# Side-chain substitutions in a minibinder against RimM

The target was ribosome maturation factor RimM from Entomospira, possibly a single domain of the protein.

Target sequence: MINKDAYLAIGKLHAPFALKGGVKFLSYSEDVKALRKLIGKPLLFLRAQEKFTIHIERVEIKGDSLILFLAGYDNPEMVKEALKGGELYAPRSLASTLARDEFYLSDLIGLEIIYEGNVIGQCVSYFEAAHTVVEVRMQSGELRYFPFIKEYFDMPNFTKKAVVLLRGDLLE

Starting binder, 67 residues: NYMIEALAILNKYEKDLVKYMGEDDFKKYMKFILRLASSKPSKKEWRKIKRKMMKIIDKVLKELKKQ

Folding the sequences together gives this model.
Amino acid sequence: MINKDAYLAIGKLHAPFALKGGVKFLSYSEDVKALRKLIGKPLLFLRAQEKFTIHIERVEIKGDSLILFLAGYDNPEMVKEALKGGELYAPRSLASTLARDEFYLSDLIGLEIIYEGNVIGQCVSYFEAAHTVVEVRMQSGELRYFPFIKEYFDMPNFTKKAVVLLRGDLLE
Amino acid sequence: NYMIEALAILNKYEKDLVKYMGEDDFKKYMKFILRLASSKPSKKEWRKIKRKMMKIIDKVLKELKKQ
């Protein structure tokens, strides 16, 4: 549905906040300054089969929560009905404040894992230890865990939604 | 690299450990072990950690065979 070559998921809209139409936002990057640079820029909203353009009007911090105010959504009932549960996407050109060769960890989810030319599974999750560890659902249905480091993974191909596993010693 | 050794062991016994303690507790245990592996333990300390891991795995395998 969304062209991932042109757009990057930046976060998810949660519960309504405040009477003026604020909505709690889970930012995938946790970079508030980058988020503020997106104010007024055309973003895509996606929820189930709904897709439309939306604009951030204001970003506030209340305690540990990020709060977005979206243009045209100025009361909690509108937010609850129209926005809750949706994801926001930014053009990758606007997200270019990321350093070269960086990517959001959320981009790893859904990548097919290729070993010796064959798809062996798909990344379904990740977590941080000393390195990022990816959780892979193998085609056999079991889970396997791999360190996301250069000895184990080549550079991901986000266009083909795949990454090559370079060593098989954790497949036993 | 001790982290790789730990992952190899945990991947090998993933099904049995998840069956015995559940997915959430398995992931907590894995994160705990990986933290220990990355803390730059001595060879002696790492051998102790691996020995304790294998004792737990042996206990789990024995308990699962009773069922």

The site on RimM combined strands carrying Phe127, Glu135 and Leu143 to Pro147 with loops carrying Ala129, His131 and Leu170. The binder met this largely nonpolar surface with its first two helices. All structures and binding effects here were computed, and only experiments could confirm them. Each mutant was built on, and compared with, the best design up to that point, called the baseline.

## 1. N11Y+K12T+E23D

In the binder, Asn11 lay against RimM's Arg144 and hydrogen-bonded with it and the Tyr145 backbone. Binder Lys12 grazed target Glu172, while binder Glu23 sat near the like-charged target Glu135.

The mutant ranked far worse and could not be placed reliably on RimM. Losing the asparagine's hydrogen bonds may have mattered, but the three substitutions were not separated.

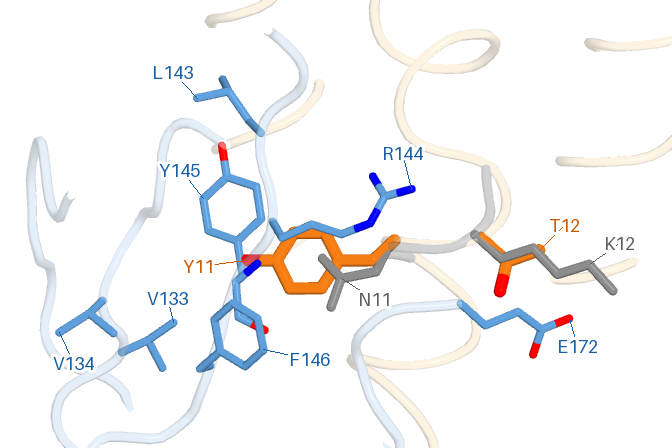
N11Y and K12T laid onto the earlier design's pose near RimM Arg144, Tyr145 and Glu172, with old side chains gray, new ones orange and target residues blue. These views use one predicted model apiece and draw its polar contacts as dashes; the text follows the consensus of the predictions, so the two can differ.

## 2. N11W

Tryptophan alone replaced Asn11, the helix 1 residue bonded to the target's strand backbone. The predicted loss was large, again with no dependable binding geometry. This spot probably needed a small polar side chain and could not accommodate a bulky ring.

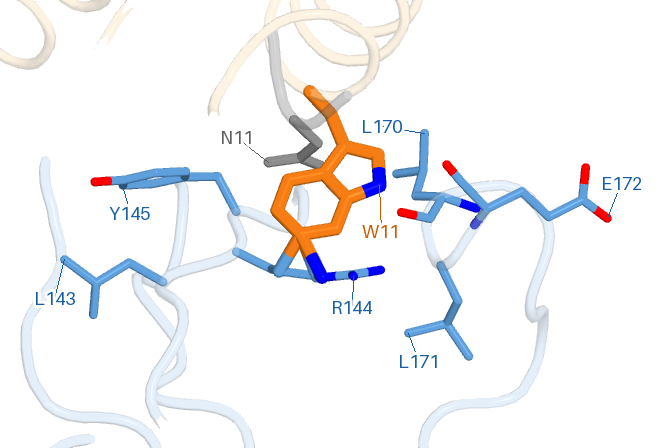
N11W near RimM Arg144, Tyr145 and Leu170.

## 3. A8Q

Ala8 on helix 1 only brushed RimM's Leu170. With glutamine, computed binding held steady, and the baseline was retained. The longer side chain rested against Leu170, apparently adding little.

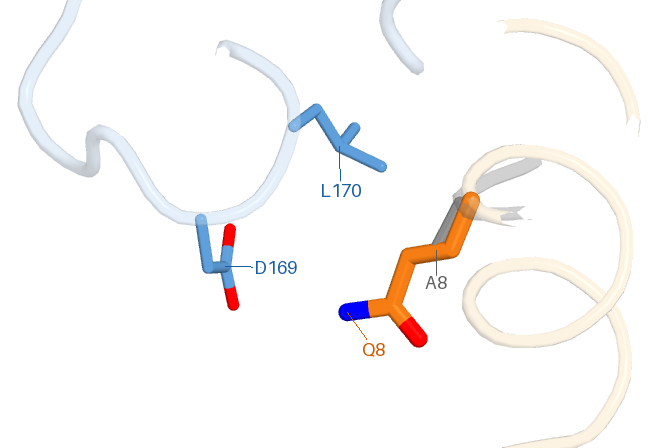
A8Q beside RimM Asp169 and Leu170.

## 4. E14Y

Glu14, farther along helix 1, leaned on target Leu143. The tyrosine mutant ranked about level and was not kept. It reached RimM's Glu142, Leu143 and Tyr145 and hydrogen-bonded to the Leu143 backbone, but binder Ile4 lost touch with target Pro147, perhaps offsetting those additions.

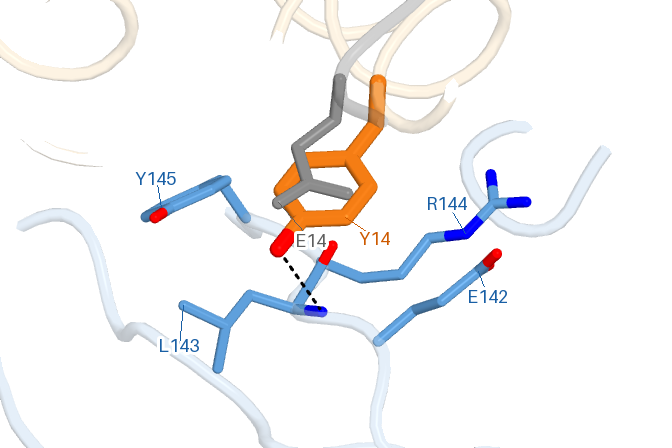
E14Y with RimM Glu142, Leu143 and Tyr145.

## 5. F26P

Phe26 on helix 2 sat against RimM's Tyr145. Proline left predicted binding essentially unchanged, and phenylalanine stayed. The ring contact vanished, but binder Glu23 also no longer lay near target Glu135. Reduced repulsion might have compensated, although proline usually strains a helix.

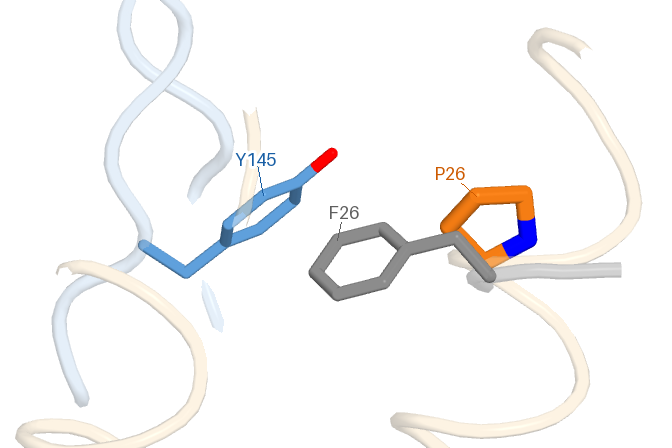
F26P beside RimM Tyr145.

## 6. L10F

Leu10 on helix 1 had no lasting contact with RimM. Phenylalanine brought a predicted gain, and L10F entered the baseline. The ring did not engage the target either, so contacts did not explain the result; better packing within the binder was one possibility.

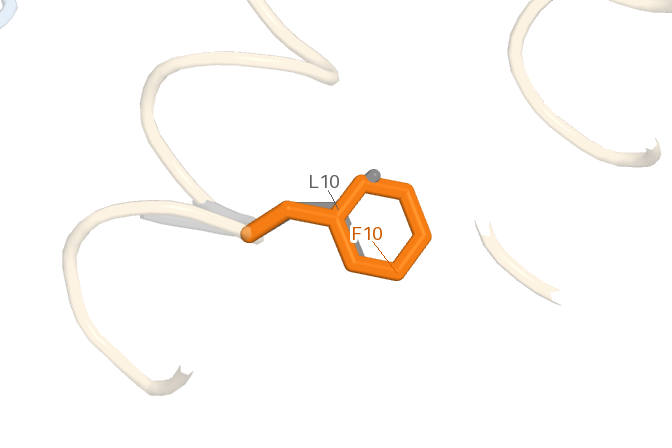
L10F, with no RimM residue close enough to draw.

## 7. R35E

Arg35 on helix 2 lacked a consistent target partner in this baseline. Computed binding went down when its charge was reversed, and the substitution was dropped. The glutamate touched RimM's Ala129, possibly bringing negative charge too near the neighboring Glu128.

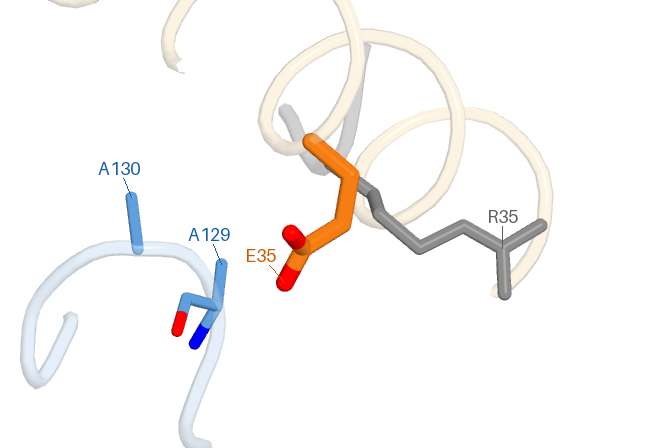
R35E near RimM Ala129 and Ala130.

## 8. M3Y

Met3, at the start of helix 1, rested on target His131. Predicted binding was stronger with tyrosine, so M3Y joined L10F in the baseline.

Tyr3 kept the His131 contact and hydrogen-bonded to the backbone of RimM's Ala129. Elsewhere, binder Lys31 reached that alanine, while binder Asn11 lost a hydrogen bond to the target's Leu170 backbone. Tyrosine likely suited this loop by offering both a flat face and a hydroxyl.

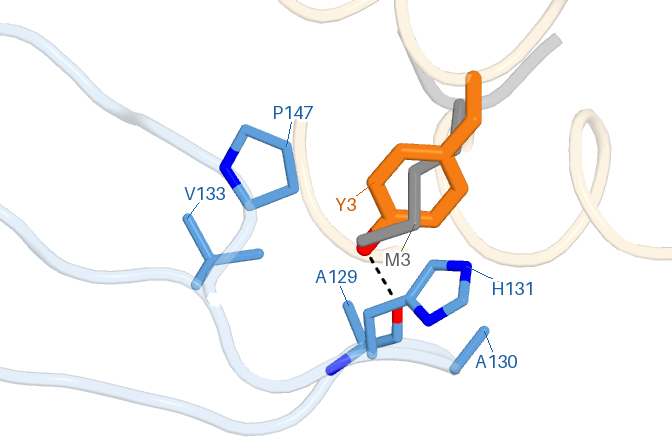
M3Y among RimM Ala129, His131 and Val133.

## 9. R35E

In the updated baseline, binder Arg35 lay against target Ala129. The glutamate mutant ranked worse and was set aside. It contacted RimM's Ala129 and Ala130 and hydrogen-bonded to the latter's backbone, which presumably could not repay the cost of reversing the charge.

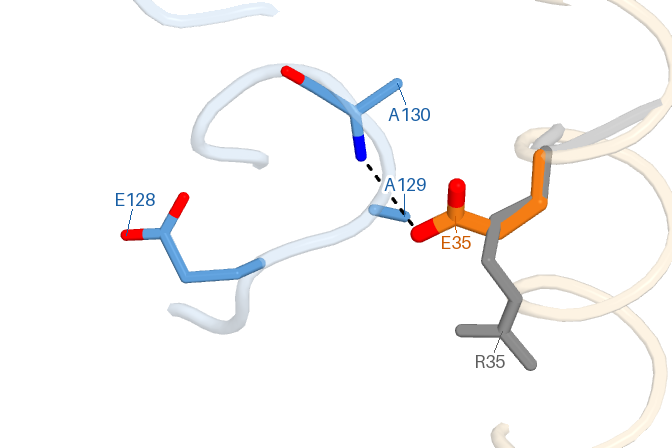
R35E beside RimM Glu128, Ala129 and Ala130.

## 10. V18K

Val18 on helix 1 made no persistent contact with the target. Lysine produced neither a predicted gain nor a loss, leaving the baseline as it was. It formed a salt bridge with RimM's Glu135 and a hydrogen bond with Tyr145. Such polar pairs may only have replaced equally good interactions with water.

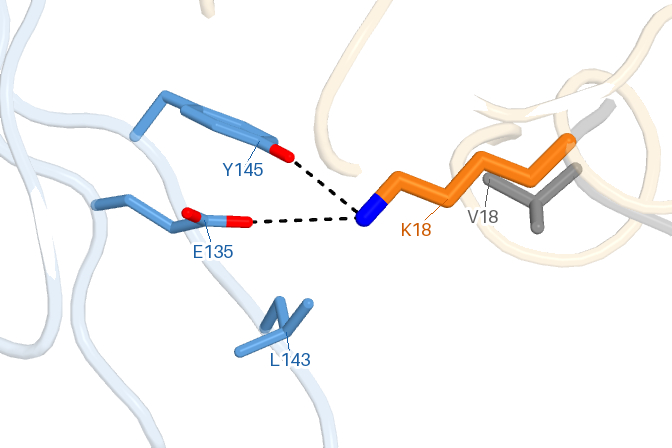
V18K with RimM Glu135, Leu143 and Tyr145.

## 11. I9A

Ile9 on helix 1 had no regular partner on RimM. Trimming it to alanine made no real difference to computed binding and was not carried forward. Alanine also stayed clear of the target, suggesting that this position contributed little to the interface.

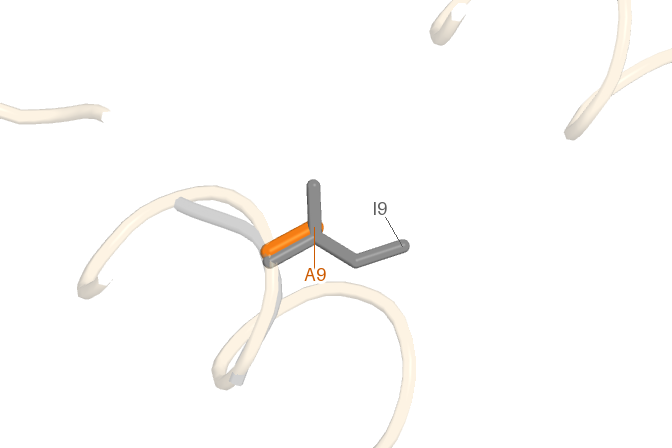
I9A, with no RimM residue near enough to show.

## 12. L34M

Leu34 on helix 2 nestled against target Ala129. Methionine was expected to hurt binding, so leucine remained. The contact partner was unchanged and offered no explanation, though a more flexible side chain may have cost more to hold in place.

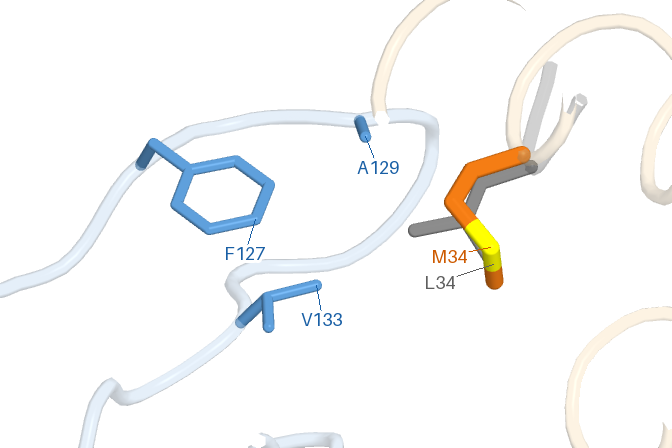
L34M near RimM Phe127, Ala129 and Val133.

## 13. F26K

Lysine took the place of binder Phe26, whose ring met RimM's Tyr145. Computed binding went down sharply, and no trustworthy arrangement of the complex emerged. Because proline had been tolerated in an earlier baseline, a charge in nonpolar surroundings was a likelier cause than the missing ring.

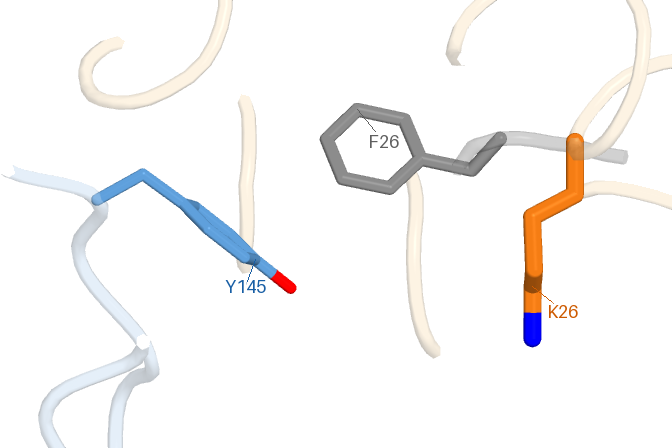
F26K next to RimM Tyr145.

## 14. V18K+E23Y+K48E

Neither Val18 on helix 1 nor Lys48 on helix 3 consistently touched RimM, while Glu23 on helix 2 faced the target's acidic Glu135. Together the substitutions ranked better, and all three entered the baseline.

Tyr23 lay against Glu135 and hydrogen-bonded to it, Lys18 merely skimmed target Leu143, and Glu48 stayed off the interface. Binder Ile4, Asn11 and Lys27 gained contacts with RimM's Pro147, Tyr145 and Phe127, respectively. Exchanging repulsion for a hydrogen bond was a plausible explanation, especially as V18K alone had been neutral, but no mutant isolated E23Y.

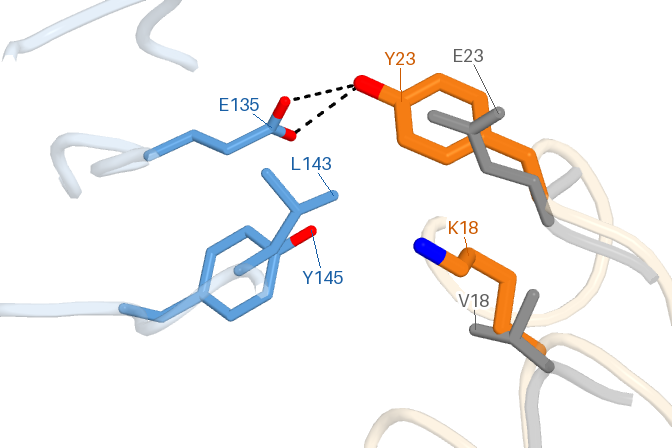
E23Y and V18K with RimM Glu135, Leu143 and Tyr145.

## 15. R35E

Binder Arg35 now hydrogen-bonded to the backbone of target Glu128 as well as touching Ala129. With glutamate, predicted binding was weaker, and arginine was retained. Glu35 contacted RimM's Ala129 and Ala130 and bonded to the Ala130 backbone instead, while binder Tyr3 lost contact with target Val133. The same outcome in three baselines suggested that an acid was poorly suited here.

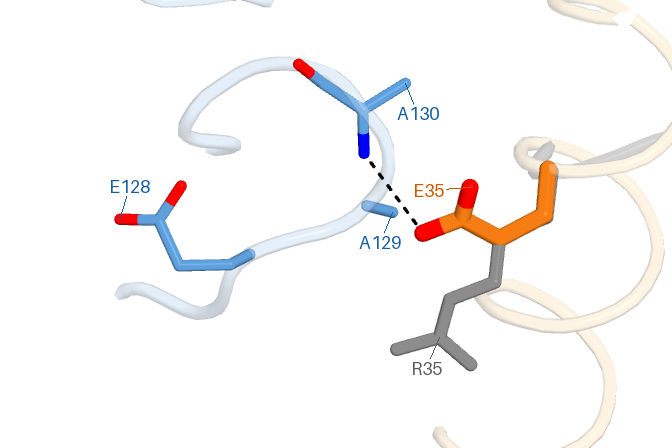
R35E alongside RimM Glu128, Ala129 and Ala130.

## 16. R35E+W46K+K50V

This mutant replaced binder Arg35, the partner of target Glu128 and Ala129, along with Trp46 and Lys50, both off the interface on helix 3. A large predicted loss followed, and none of the substitutions was kept.

Glu35 touched only Ala129, and the new helix 3 residues found no partners on RimM. Binder Tyr3 and Ile4 parted from target Val133 and Pro147, respectively. The drop exceeded that of R35E alone, so the helix 3 pair may have unsettled the binder's fold.

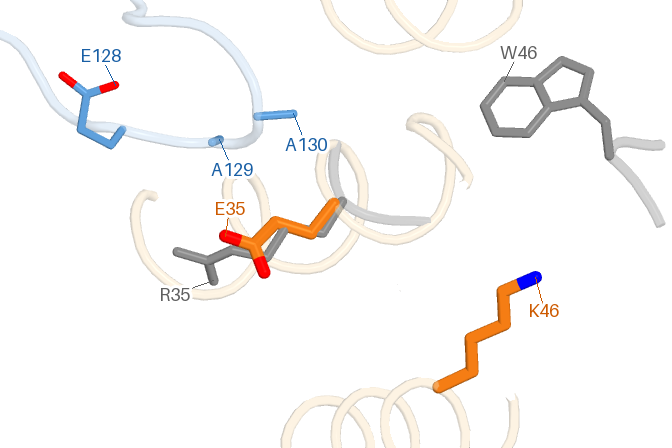
R35E and W46K, shown with RimM Glu128, Ala129 and Ala130.

## 17. L7F

Leu7 on helix 1 fitted against RimM's Pro147 and Leu170. Phenylalanine ranked far worse and was discarded. Its ring kept both partners and added target Val133, Tyr145 and Phe146, while binder Lys18 bonded with target Glu135 and Tyr145.

However, binder Tyr3 traded its packing against RimM's Ala129 and Val133 for Pro147, which binder Ile4 no longer reached. The larger ring probably pushed its neighbors out of place.

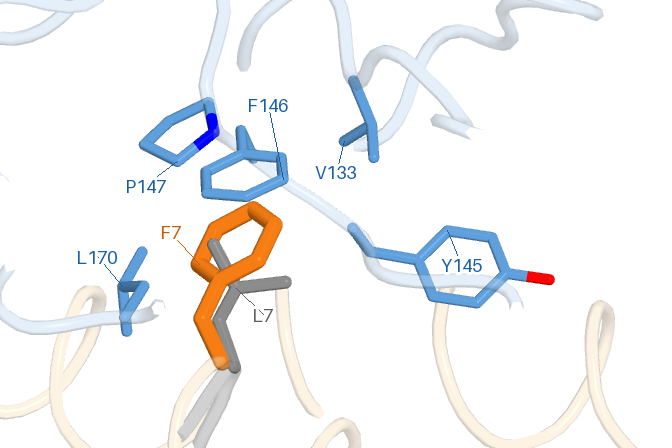
L7F among RimM Val133, Tyr145, Phe146, Pro147 and Leu170.

## The final design and what RimM wanted

The best design was mutant 14, carrying M3Y+L10F+V18K+E23Y+K48E. It ranked far better than the start, with a confidently predicted interface.

Final binder: NYYIEALAIFNKYEKDLKKYMGYDDFKKYMKFILRLASSKPSKKEWREIKRKMMKIIDKVLKELKKQ

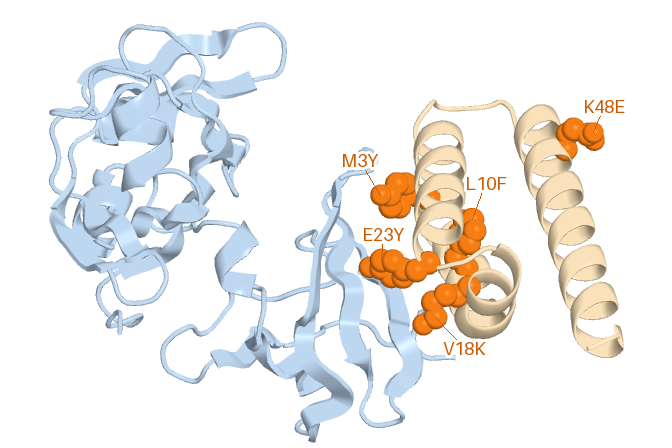
The final complex, with RimM pale blue, the binder pale orange and side chains that differ from the start as orange spheres.

On helix 1, the predictions favored tyrosine at position 3 against RimM's Ala129 and His131, and a moderately sized aliphatic residue at 7, sharing target Pro147 and Leu170 with binder Ile4. At 11 they favored the small, polar asparagine, bonded to the backbones of target Tyr145 and Leu170.

On helix 2, the favored design covered RimM's Tyr145, Phe127 and Ala129 with nonpolar Phe26, Met30 and Leu34, assisted by Lys27 and Lys31. It kept Arg35 beside target Glu128 and offered Tyr23 to target Glu135, although that tyrosine was tested only in combination.

The predictions argued against aromatic rings at binder positions 7 and 11, lysine at 26, methionine at 34 and glutamate at 35. Extra contacts alone were often not expected to help, whereas phenylalanine at 10 brought a predicted gain without any lasting contact with RimM.